Interviewer: The target is an archease family protein (MTH1598/TM1083) from Pontibacter: MNKLTYLPQAANKCLKVEADTPEELFLGTLQGMANLLKEGSCGGDIPSQLIHKISICSADFTSLLMDFLCQTLNLSQSYSAVFCKLSIDQLETTSIDGCLYGHYVEEFIHEIKSIESPEGTVQQPETGTWETALVFGI

The starting design is a minibinder of 83 residues: FPVKKVKVEDKDGNTLTVTYDENGLSVKAVTKSGKWKKLFVKKSDVDKDVAATDKRKLEEMKLEGITKDLAERAAKEFAELLQ

Backbone model:
């Protein structure tokens, strides 16, 4: 007789973003994460209630996207807010300067406990499109 | 809030970073090949023994290229930093 103990099934959510520009890649991942926190939060005409300036430097572009998402998640948790809009003042391979625009929510539908990029961030050489696949642990 | 942070790197260029700050505890892994993973523990979920929480999260870190030896080094250095 076997005794098996299982962790919760289907805790992970996968998000793939394909974008023509790195700015659109950042926006797509931002909105995908916001939607995991509160479904439909980016689909309405919800006025922005808070603005946070960001200035992030990282070792490479994959790390920059990771650091951007992680810092945004920290802000979401700290303020009980989701950020659906991003204005970019400058975006380079290793840095981003800009502002996040968000709105308060009463509660999140998921707690994000991990973010993983198993394949990193890739620019396709033939088309110039940007791709990333992210796994969120909920 | 005084930030506590350690970073360890193996000979292949893989890194683990442990950060303890006002938001809680996080463990970040970055491999030489560019894969990454970050685990979070919010401040309210960190045990009184912060080093024990860190050790559990380092043991939970699963990412190709990140070894048990590297995780044990990160746990040891973080525990020493907390003293």
């Amino acid at each position: 007789m076997n005794k098996l103990t299982y962790l919760p099934q289907a805790a992970n959510k996968c998000l793939k973003v394909e974008a023509d520009t790195p700015e659109e890649l950042f926006l797509g991942t931002l909105q995908g994460m916001a939607n995991l926190l509160k479904e439909g939060s980016c689909g309405g005409d919800i006025p922005s209630q808070l603005i946070h300036k960001i200035s992030i430097c990282s070792a490479d572009f994959t790390s920059l996207l990771m650091d951007f998402l992680c810092q945004t998640l920290n802000l979401s948790q700290s303020y009980s807010a989701v950020f659906c809009k991003l204005s970019i003042d400058q975006l380079e391979t290793t840095s981003i300067d800009g502002c996040l625009y968000g709105h308060y929510v009463e509660e999140f539908i998921h707690e994000i406990k991990s973010i993983e990029s198993p394949e990193g961030t890739v620019q396709q050489p033939e088309t110039g499109t940007w791709e990333t696949a992210l796994v969120f642990g909920i | 809030f005084p930030v506590k942070k350690v970073k360890v790197e193996d000979k292949d260029g893989n890194t683990l970073t442990v950060t303890y700050d006002e938001n809680g505890l996080s463990v970040k892994a970055v491999t030489k090949s560019g894969k990454w993973k970050k685990l979070f523990v919010k401040k309210s979920d960190v045990d009184k023994d912060v080093a024990a929480t860190d050790k559990r999260k380092l043991e939970e870190m699963k990412l190709e290229g990140i070894t048990k030896d590297l995780a044990e080094r990160a746990a040891k250095e973080f525990a020493e930093l907390l003293q």

Where do they meet?

Designer: The binder's fourth strand runs alongside target residues K113 to S117, pairing through backbone hydrogen bonds. Binder side chains also reach a helical surface that includes target M66, D67, C70 and L73. All the structures and outcomes here are computed, not measured.

Interviewer: The first trial is L39F. What does that swap do?

Designer: Binder L39, on the fourth strand, only grazes target K113 and S114. Predicted affinity is essentially unchanged, so the starting design stays. The phenylalanine rests against target S114, while binder W36 loses its contact with target T62 and a hydrogen bond to S117. The gain and losses may cancel.

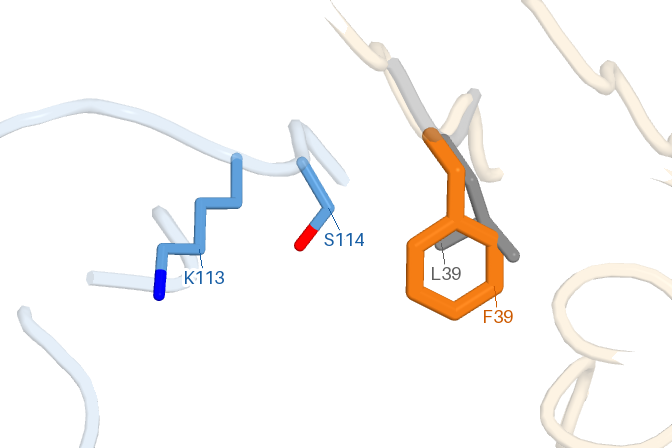
Binder swap L39F beside target K113 and S114, with the old side chain in gray, the new one in orange and target residues in blue. In every panel, a dashed line is a polar contact in that particular model; only those that persist from model to model count as bonds in the text.

Interviewer: What about K37N, on the same strand?

Designer: Binder K37 lies against target E116 and forms a salt bridge with it. Predicted affinity falls sharply, and no reliable bound arrangement emerges. Asparagine is shorter and neutral, so losing the charge pair is the likely cause.

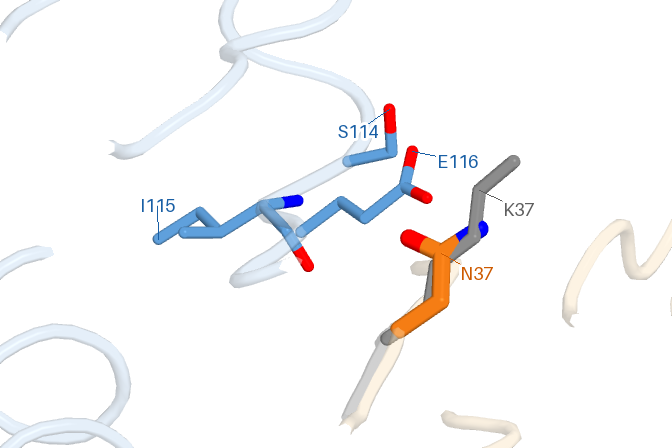
K37N laid onto the earlier design's pose, near target S114, I115 and E116.

Interviewer: And F40K?

Designer: Binder F40 reaches from that strand to target C70, L73, K113, S114 and I115, and its backbone hydrogen-bonds to that of K113. The swap is computed to be highly unfavorable. The binder's placement becomes uncertain, probably because a charged group is costly to bury in this largely nonpolar patch.

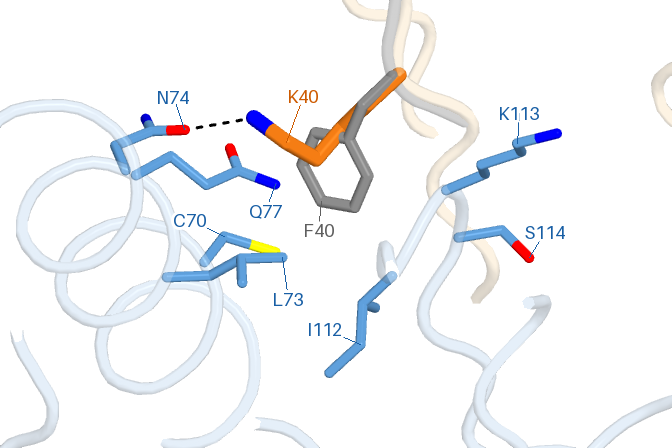
F40K with target residues including C70, L73, K113 and S114.

Interviewer: How does W36L fare?

Designer: Binder W36, also on the fourth strand, contacts target T62, M66, I115, E116, S117 and L134, and hydrogen-bonds to S117. The variant is far inferior by the score, with no dependable pose. Leucine is hydrophobic too, but presumably cannot cover the surface that the broad indole ring does.

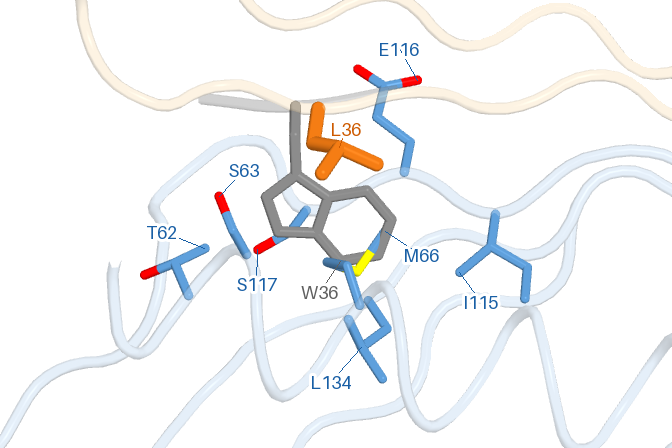
W36L among target residues including T62, M66, I115, S117 and L134.

Interviewer: What happens with K38Q?

Designer: Binder K38, in the same strand, touches target C70 and makes a backbone hydrogen bond with I115. Predicted affinity rises greatly, and this becomes the best design so far. Glutamine keeps both interactions, and binder W36 loses its contact with target T62, so the contacts don't explain the gain. One possibility is that a neutral amide is easier than a charge to shield from water beside C70.

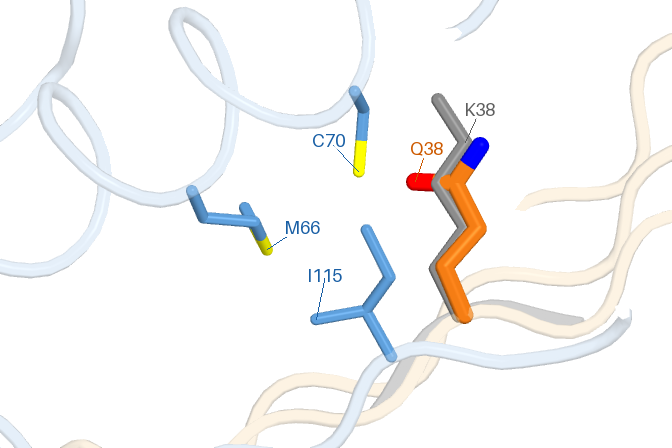
K38Q beside target M66, C70 and I115.

Interviewer: With Q38 carried forward, what does K37N do?

Designer: Binder K37 still has its salt bridge to target E116 in this background. The swap is again predicted to be very harmful, and the complex cannot be modelled with confidence. Q38 apparently does not make up for the missing charge pair.

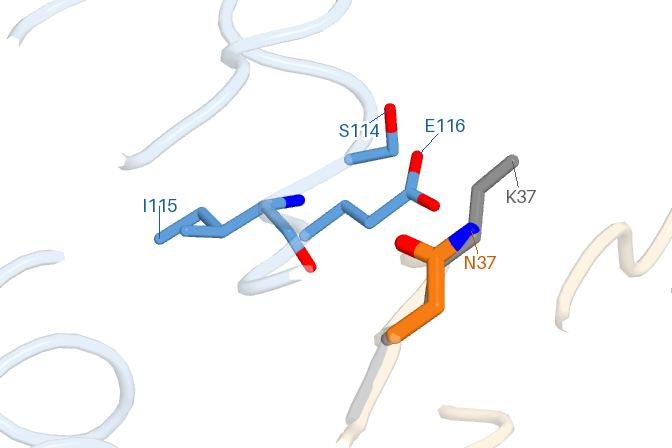
K37N overlaid on the earlier design's pose, with target S114, I115 and E116.

Interviewer: And W36K?

Designer: Binder W36 now sits against target M66, I115, S117 and L134, with a backbone bond to S117. Predicted affinity decreases steeply. The lysine keeps that bond, touches target T62, S63 and M66, hydrogen-bonds to S63 and forms a salt bridge with D60. But the packing on I115 and L134 is gone, and binder K42 loses contact with target E111. New polar contacts seem a poor exchange for burying a large aromatic ring.

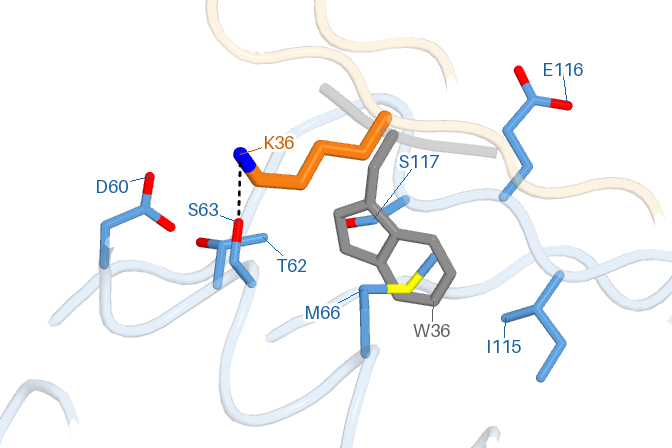
W36K with target residues including D60, T62, S63, M66 and S117.

Interviewer: What about L63Q?

Designer: Binder L63 is in a loop and just brushes target E116. The swap is computed to be unfavorable. Glutamine makes no consistent contact with the target, and so small a change at the interface explains little. The leucine may help support the binder's own fold.

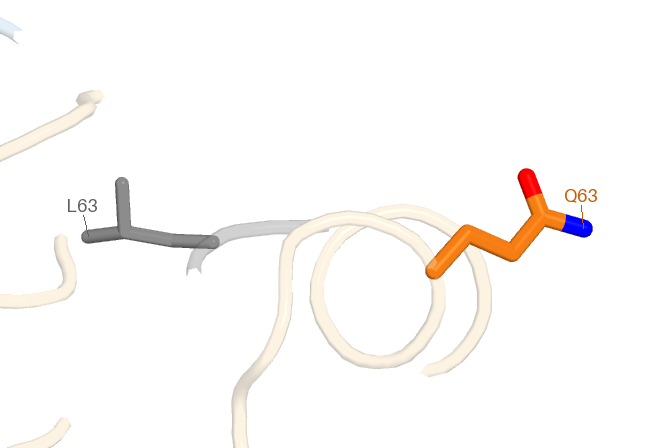
L63Q with the old binder laid onto the new pose and no target residue close enough to be drawn.

Interviewer: How does K37L compare with the best design so far?

Designer: Binder K37 offers target E116 both packing and an opposite charge. With leucine, predicted affinity falls a long way. The packing on E116 survives without the salt bridge, which suggests that the charge is what counts.

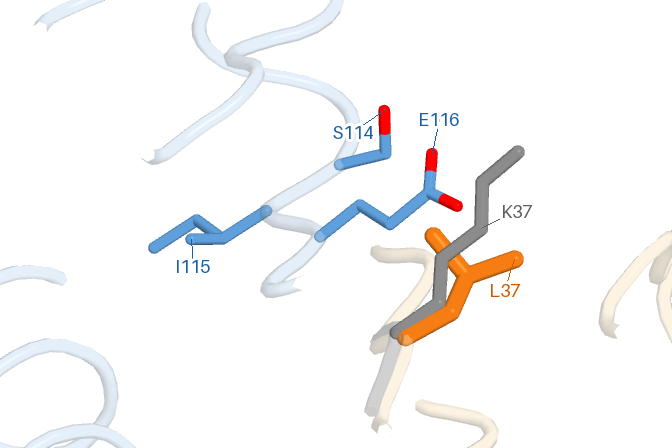
K37L beside target S114, I115 and E116.

Interviewer: What does F40H do?

Designer: Binder F40 spans target C70 and L73 on the helix and K113 to I115 on the strand. Histidine is predicted to be very harmful, leaving no convincing bound pose. It retains a ring but is more polar, so ring shape alone seems insufficient for this patch.

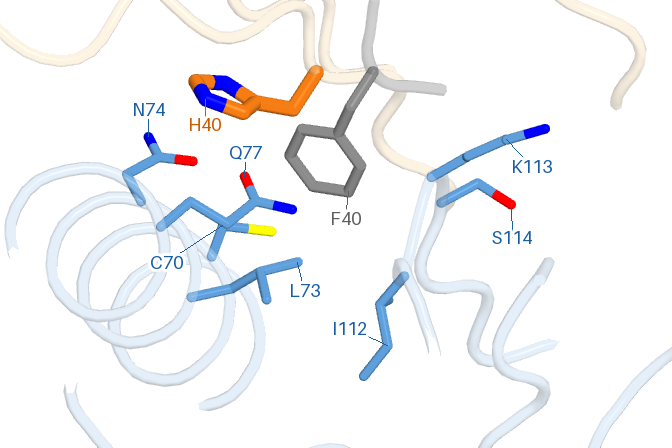
F40H with target residues including C70, L73, K113 and S114.

Interviewer: And L39D?

Designer: Binder L39 has only glancing contact with target K113 and S114. This variant is inferior by the score. Aspartate grazes the same residues, but the salt bridge from binder K37 to target E116 disappears. Positions two apart on a strand face the same way, so the acid may compete for K37 or repel E116.

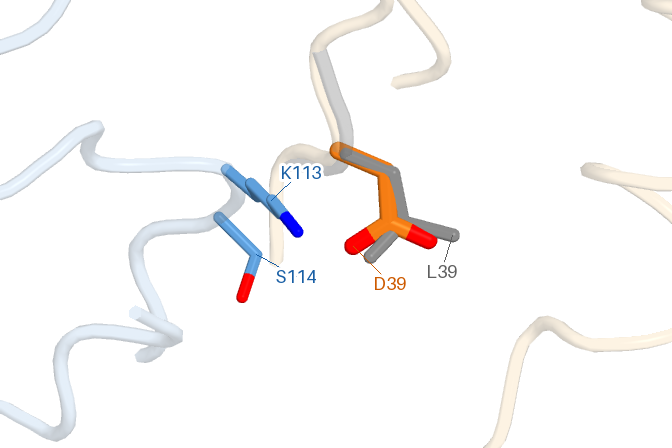
L39D beside target K113 and S114.

Interviewer: What about K28D, on the binder's third strand?

Designer: Binder K28 rests on target M66 and forms a salt bridge with D67. There is a large decrease in predicted affinity, and the binder has no trustworthy placement. Aspartate probably turns the attraction to D67 into repulsion.

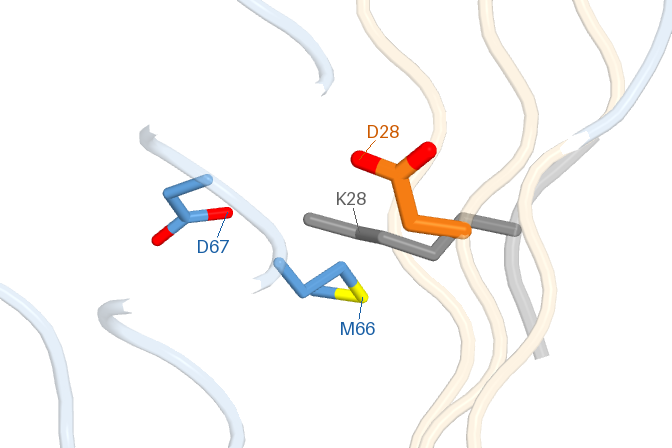
K28D beside target M66 and D67.

Interviewer: How does K42H fare?

Designer: Binder K42, further along the fourth strand, lies against target E111. The swap is computed to be strongly unfavorable. Histidine hardly reaches E111. Being shorter and mostly neutral, it is likely a poorer partner for that glutamate.

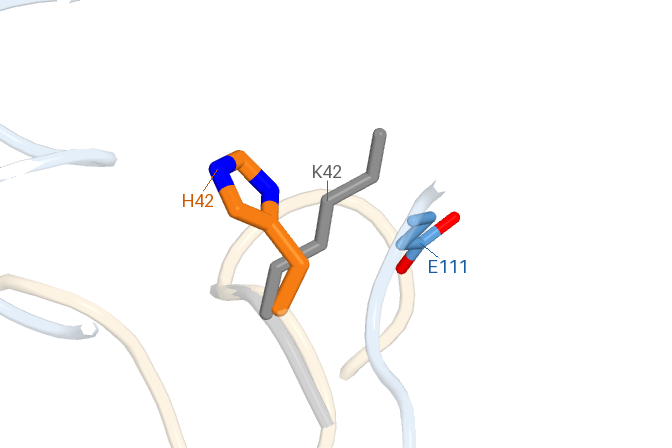
K42H beside target E111.

Interviewer: And G34R?

Designer: Binder G34, early in the fourth strand, skims target T62 and G120. Arginine proves far inferior by the score. It makes only faint contact with T62, so the contacts offer little explanation. Glycine may allow a backbone shape or close approach that a bulky residue cannot.

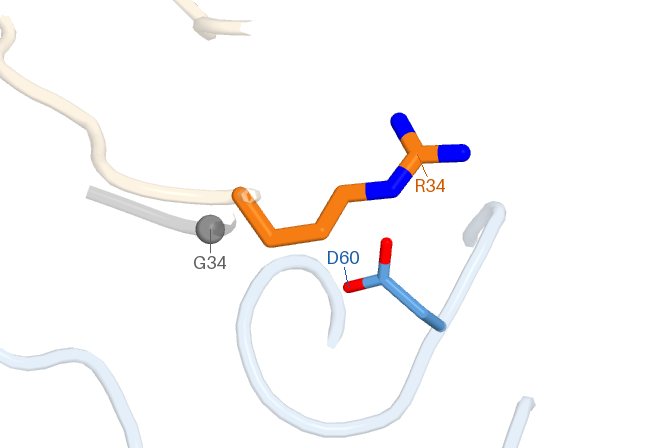
G34R with target D60.

Interviewer: What happens with F40M?

Designer: Binder F40 contacts target C70, L73 and K113 through I115, with its backbone bonded to K113. Predicted affinity increases, making K38Q+F40M the best design so far. Methionine keeps the backbone bond and the packing on L73, S114 and I115. It gives up packing on C70 and K113, and binder N23 loses a hydrogen bond to target S78, so the contacts alone don't account for the gain. A flexible nonpolar chain may fit more comfortably than a rigid ring, without the polarity of lysine or histidine.

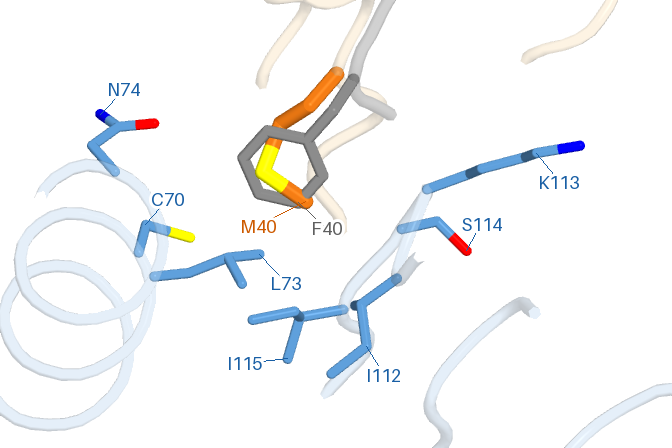
F40M with target residues including C70, L73, K113, S114 and I115.

Interviewer: With Q38 and M40 in place, what does K37Y do?

Designer: Binder K37 is still paired with target E116 through packing and a salt bridge. Predicted affinity falls heavily, and the bound arrangement is uncertain. Like asparagine and leucine, tyrosine lacks the positive charge that this position appears to need.

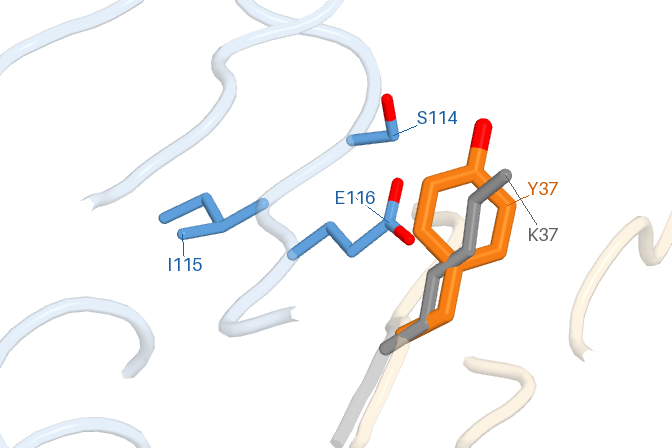
K37Y laid onto the earlier design's pose, near target S114, I115 and E116.

Interviewer: What about K35D?

Designer: Binder K35, on the fourth strand, only lightly touches target S117 and P118 at this stage. The swap is predicted to be very harmful, and no reliable pose results. Those light contacts don't explain so large an effect. An added acid may be repelled by a target stretch that carries E116 and E119.

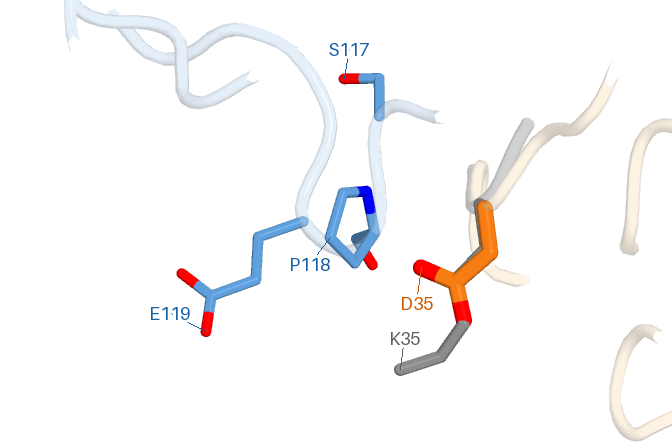
K35D beside target S117, P118 and E119.

Interviewer: And K42A?

Designer: In the best design so far, binder K42 forms a salt bridge with target E111. Predicted affinity decreases greatly. Alanine has no lasting contact with the target. Together with the histidine result, this suggests that the position needs reach and positive charge.

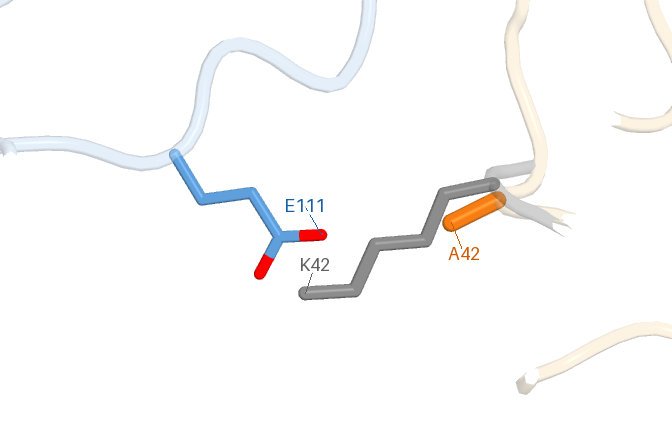
K42A beside target E111.

Interviewer: Which design comes out best overall?

Designer: It is K38Q+F40M, which is far superior to the start by the score and has a confidently predicted interface: FPVKKVKVEDKDGNTLTVTYDENGLSVKAVTKSGKWKQLMVKKSDVDKDVAATDKRKLEEMKLEGITKDLAERAAKEFAELLQ

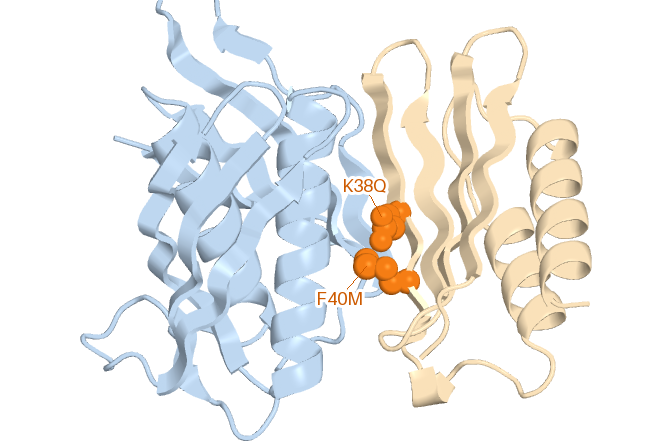
The whole final complex, with the target in pale blue, the binder in pale orange and the side chains changed by K38Q+F40M as orange spheres.

Interviewer: So what does this target want from a binder?

Designer: The predictions favor a strand whose backbone pairs with target S117, I115 and K113 through binder positions 36, 38 and 40. On the side facing the target's helical surface, they favor a large aromatic tryptophan at 36, neutral glutamine over lysine at 38, and a nonpolar side chain at 40, with methionine ahead of phenylalanine.

Around that core, they favor positive charges facing the target's acids: binder K28 with target D67, K37 with E116, and K42 with E111. Binder position 39 accepts leucine or phenylalanine, while G34 and L63 are best retained on the limited evidence available. The predictions argue against acids at binder positions 28, 35 and 39, losing the lysine at 37 or 42, shrinking W36, or placing a polar side chain at 40.